The target was large ribosomal subunit protein bL17 from Flavobacteriales incertae sedis, possibly a single domain of it.

Target sequence: MRHKKKINHLGRKVGHRKNLIANMACSLITNKSNSINTTLSKAKELRKFIEPLFTISKNNNTHSHRILFSYLKSKFAIYHLFKNITPKIIERYGGYTRIIKIGSRLGDGAKTAIIELVV

Starting minibinder: DDDDDDEVSPETRRELREFARDLKKDPEDASEDVIYFLRLFASDGENVRAIARELIRILRDETDDPELIREAIRAVRRLLQ

All structures and outcomes here were computed rather than measured, each effect being judged by comparing predicted interfaces.

The first mutant, E18V in the binder's first helix, ranked about level with the starting design. Valine lay against the target's F76 as glutamate had, while binder E15 lost touch with that ring and binder D22 lost its hydrogen bond to target H80. The starting design was kept.

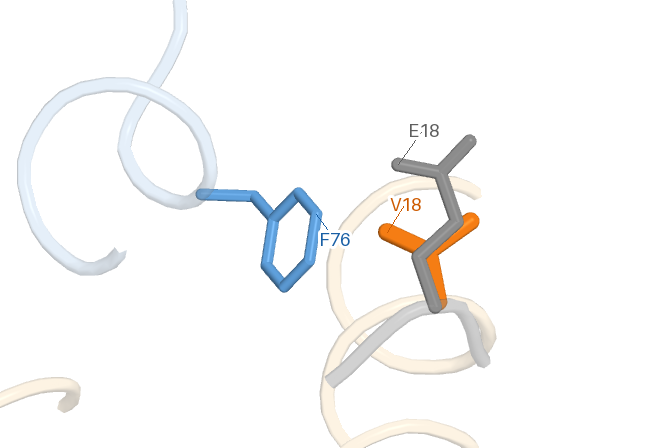
E18V beside target F76, with the old side chain in gray, the new one in orange and the target's residues in blue. These views use one predicted model apiece and draw its polar contacts as dashes; the description keeps to bonds found in a majority of the models.

E18M, at the same position, improved predicted binding. Methionine also rested on target F76, and binder D33 gained a hydrogen bond to target Y79. Since valine had not helped, nonpolar character alone seemed insufficient, and a long, flexible chain may have fitted the ring better. This mutant became the best design so far.

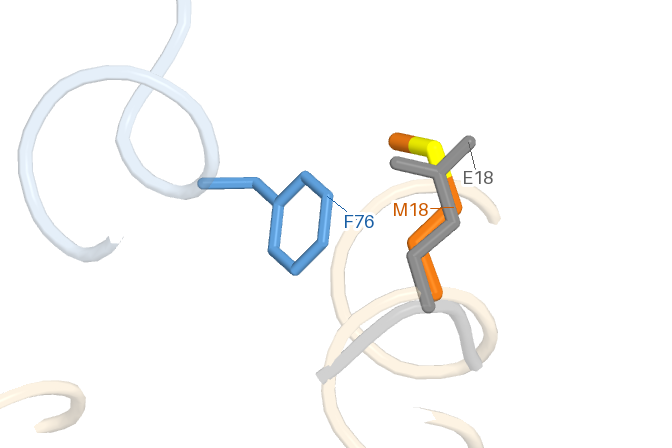
E18M with target F76.

Combining F19P, L40I and F41Y gave a mutant that ranked far lower and could not be placed reliably on the target. Binder F19 had touched the target's F76 and Y79, L40 had sat among its H65, K75, I78 and Y79, and F41 had leaned on its K75. Proline lacks the backbone NH that a helix needs, making F19P a likely culprit, but the mutations could not be separated. All were dropped.

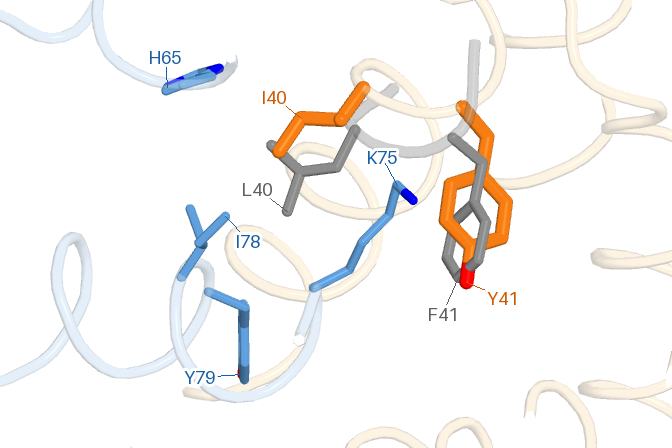
L40I and F41Y laid onto the earlier design's pose, with target H65, K75, I78 and Y79.

With F37I, in the second helix, predicted binding was reduced. Phenylalanine had spanned target K75, F76 and Y79, whereas isoleucine reached only Y79. Binder E15 also lost a hydrogen bond to the backbone of target F76, and binder E46 its salt bridge to target K75. The broad ring was probably needed to fill this space, and it was retained.

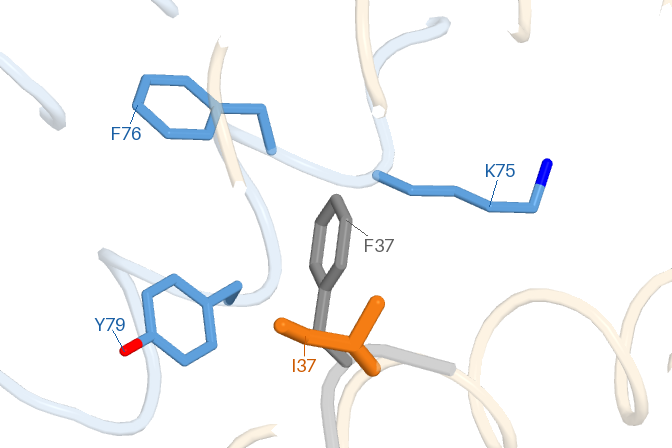
F37I with target K75, F76 and Y79.

The mutant carrying S43D, D44V and E46D ranked far higher. Binder S43 had only grazed target T62, but aspartate hydrogen-bonded to T62 and H65, with a backbone hydrogen bond to target R66 as well. V44 gave up aspartate's salt bridge to target K75 and settled against target R66 and F69, while D46 preserved the loop's salt bridge to K75. New polar anchoring beside a nonpolar contact plausibly explained the gain, though no mutation could be credited alone. All three were carried forward.

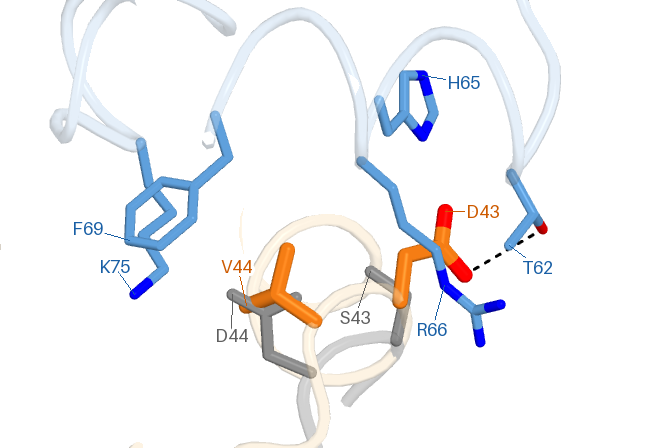
S43D and D44V with target T62, H65, R66, F69 and K75.

Y36F, R39E and L40P together greatly reduced predicted binding, leaving the binder's position uncertain. Phenylalanine lacked the hydroxyl with which binder Y36 had hydrogen-bonded to target N60 and H65, and R39E reversed a charge that only brushed those residues. Proline replaced the well-surrounded L40 and may have distorted the second helix, although it was not tested alone. The mutant was discarded.

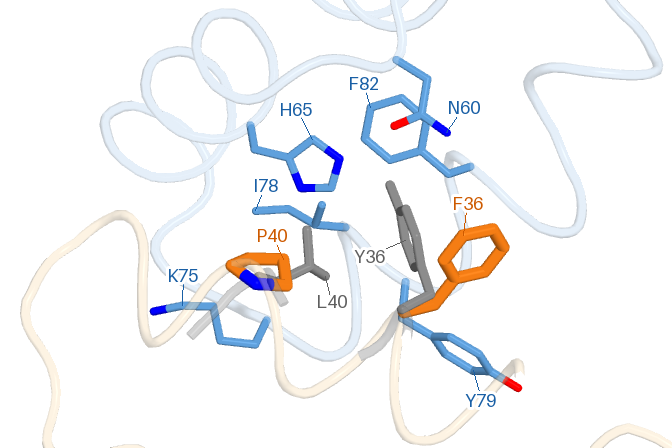
Y36F and L40P with target N60, H65, K75, I78, Y79 and F82.

A mutant with R39K, L40F and D43N ranked far below the best design so far. Binder K39 found no lasting partner, F40 kept leucine's contacts with target H65, K75 and I78 but lost Y79, and N43 no longer hydrogen-bonded to target T62. Binder Y36 also came away from target H65, and binder D26 lost a salt bridge to target K83. Crowding by the larger ring or loss of the acid's charge could have been responsible. None of the mutations was kept.

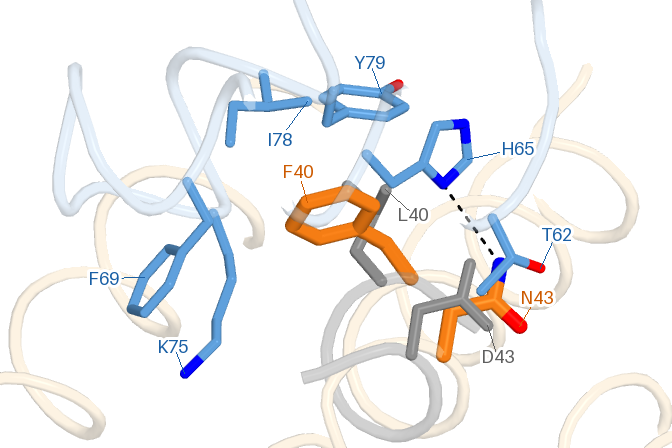
L40F and D43N with target T62, H65, F69, K75, I78 and Y79.

Predicted binding fell sharply with E15V, D22N and F41I, and no dependable binding arrangement emerged. Binder E15 had hydrogen-bonded to target S74 and the backbone of K75, which a valine side chain cannot do. The other mutations neutralized the partner of target H80 and removed a ring from beside target K75. Their separate shares were unknown, and the set was dropped.

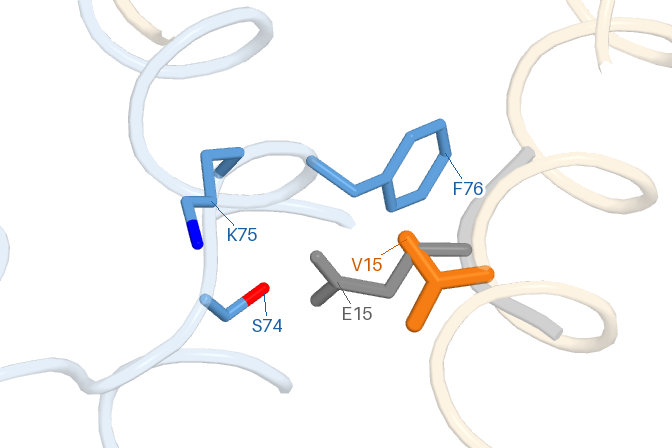
E15V laid onto the earlier design's pose, with target S74, K75 and F76.

The Y36L mutant ranked higher. Leucine kept tyrosine's contacts with target Y79 and F82 but gave up those with N60 and H65, hydrogen bonds included. Those bonds were evidently dispensable, and a compact nonpolar side chain may have sat more comfortably against the aromatic rings, though the contacts alone did not explain the gain. This became the best design so far.

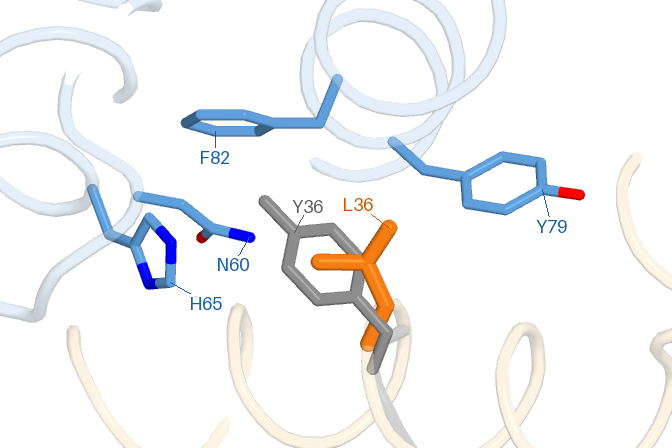
Y36L with target N60, H65, Y79 and F82.

D22A left predicted binding essentially unchanged. Alanine still touched target F76 but could not hydrogen-bond to H80. Binder E15 lost its bond to the F76 backbone, while binder D29 gained a salt bridge to target K83. Either the H80 bond mattered little or the changes offset each other. D22 stayed.

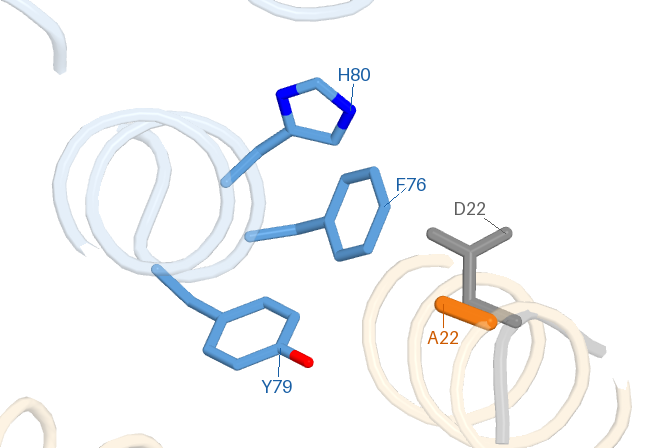
D22A with target F76, Y79 and H80.

R39S also ranked about the same. Arginine had lain against target H65, which serine hardly reached, and a close approach between the positive charges of binder K25 and target K32 disappeared. Position 39 appeared to contribute little, and the mutation was not adopted.

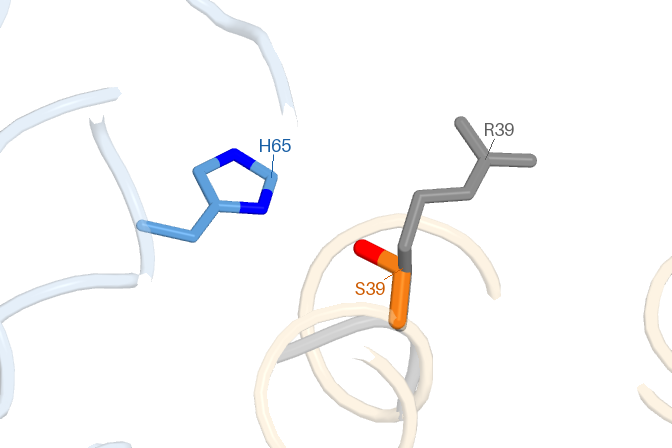
R39S with target H65.

Adding a hydroxyl through F19Y reduced predicted binding. Tyrosine met target F76 and Y79 as phenylalanine had, but binder F37 lost contact with F76. The polar group may have disturbed this tight aromatic cluster without gaining a hydrogen bond to the target, so F19 was kept.

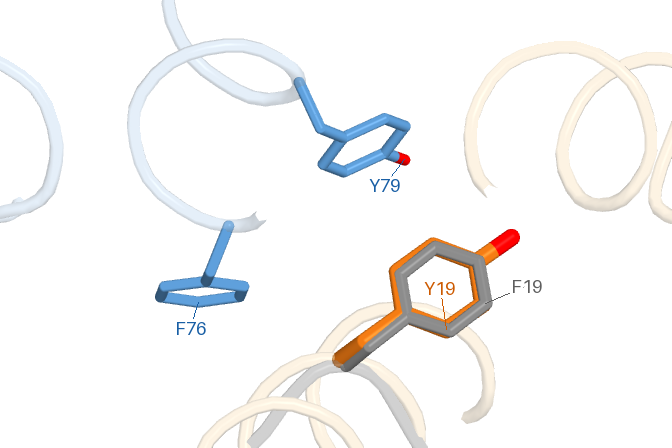
F19Y with target F76 and Y79.

Restoring the original glutamate with D46E made no appreciable difference to predicted binding. Either acid formed the salt bridge to target K75, and binder K25 again moved away from target K32. Chain length seemed unimportant here, suggesting that the earlier triple mutant owed its gain to position 43, position 44 or both. D46 remained.

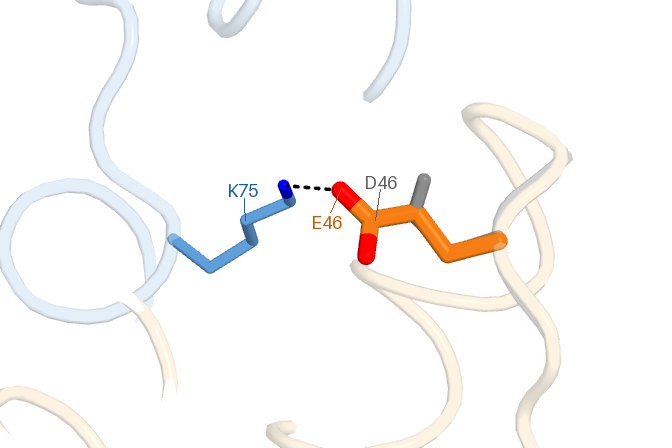
D46E with target K75.

When F37Y, R39L and D46R were combined, the mutant ranked far lower. Binder Y37 still touched target K75, F76 and Y79, and L39 still touched target H65. R46, however, put a positive charge beside target K75 in place of a salt bridge, and binder E15 no longer nestled against target S74. Repulsion was the most evident explanation, although the new hydroxyl could have contributed. The mutant was set aside.

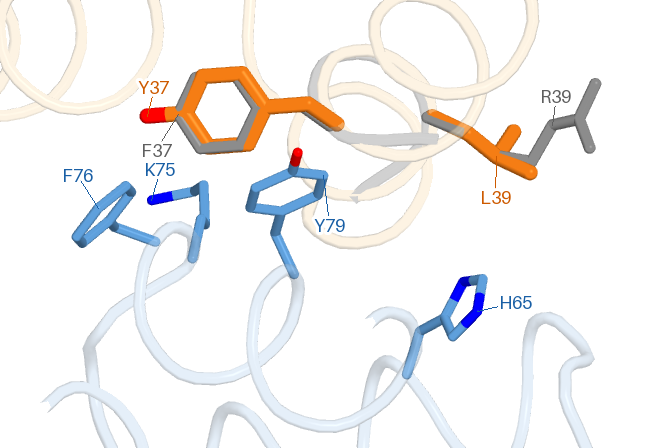
F37Y and R39L with target H65, K75, F76 and Y79.

E15I alone caused a large drop in predicted binding. Glutamate had hydrogen-bonded to target S74 and to the backbone of K75 and F76, whereas isoleucine merely touched F76. Binder F37 also lost contact with target K75. Exposed backbone NH groups at the start of a helix are good partners for a carboxylate, so E15 probably served as an anchor, consistent with the earlier mutant containing E15V. Glutamate was retained.

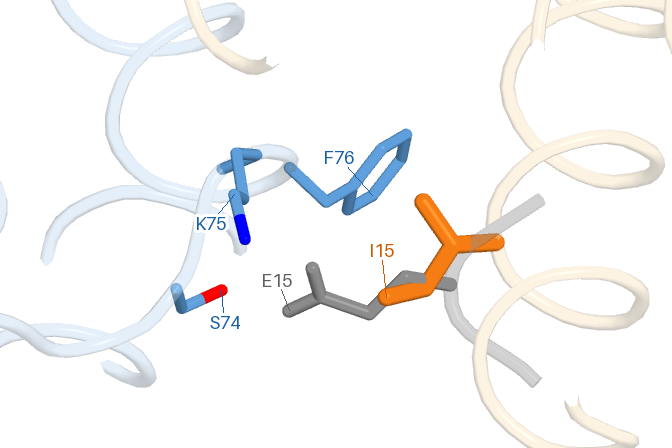
E15I with target S74, K75 and F76.

The combination of L36F, F41Q and V44M ranked far lower, with no trustworthy placement on the target. It enlarged the binder side chains facing target Y79 and F82 and target R66 and F69, and put a polar amide beside target K75. Crowding was possible, but there were no reliable contacts to show the cause. The mutations were discarded.

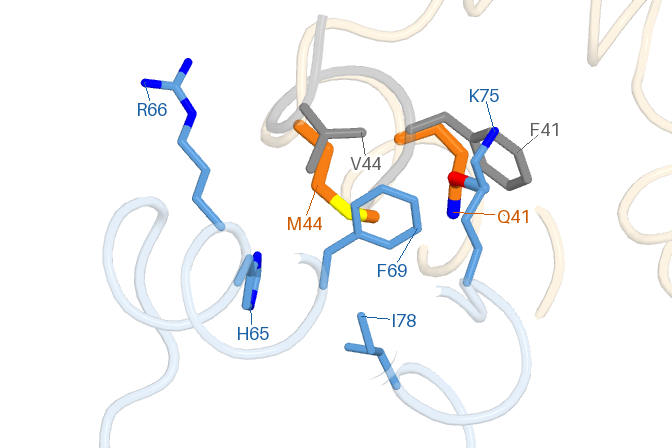
V44M and F41Q with target H65, R66, F69, K75 and I78.

With F41H, predicted binding was about the same. Histidine lay along target K75 as phenylalanine had, suggesting that a smaller, more polar ring could also cover the lysine's hydrocarbon chain. F41 was kept.

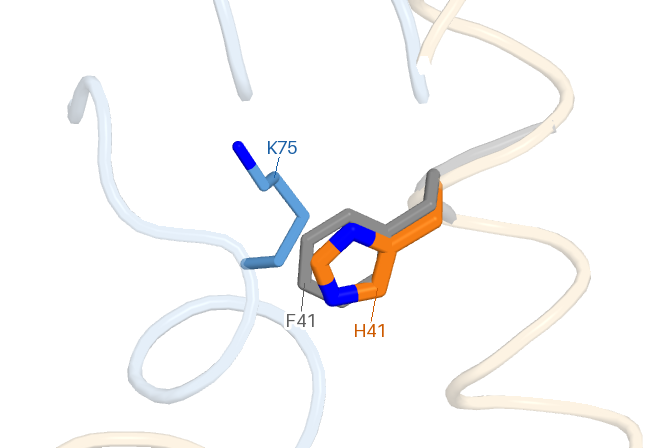
F41H with target K75.

The best design overall carried E18M, Y36L, S43D, D44V and E46D. It ranked far higher than the starting design, and its interface was predicted with confidence.

Final minibinder: DDDDDDEVSPETRRELRMFARDLKKDPEDASEDVILFLRLFADVGDNVRAIARELIRILRDETDDPELIREAIRAVRRLLQ

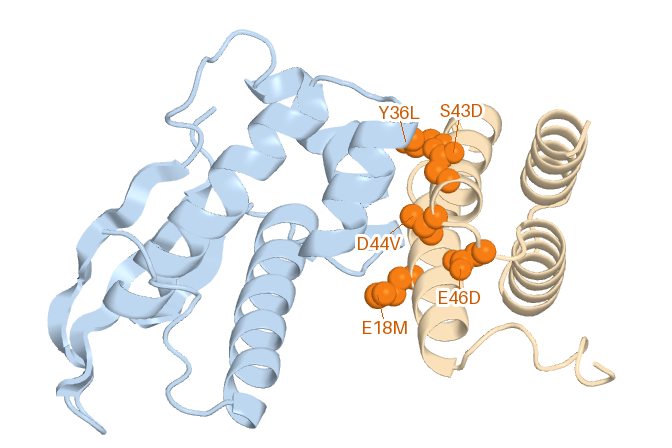
The final complex, with the target in pale blue, the binder in pale orange and side chains that differ from the start as orange spheres.

Taken together, the predictions favored nonpolar coverage of the target's F76, Y79 and F82, using methionine at binder position 18, phenylalanine at 19 and 37, and leucine at 36. Leucine at 40 sat among target H65, K75, I78 and Y79, though it was never replaced on its own. Around this core they favored acids: E15 at target S74 and the adjoining backbone, D43 at target T62 and H65, and either aspartate or glutamate at 46 facing target K75. Valine at 44, against target R66 and F69, was favored in company with D43. Binder positions 22, 39 and 41 tolerated alanine, serine and histidine, respectively.

The predictions argued against a nonpolar residue at binder position 15, a hydroxyl on the ring at 19 and a smaller branched side chain at 37. On the less direct evidence of combined mutations, they also argued against proline within either contacting helix, extra bulk at 40 or 44, and a positive charge beside target K75.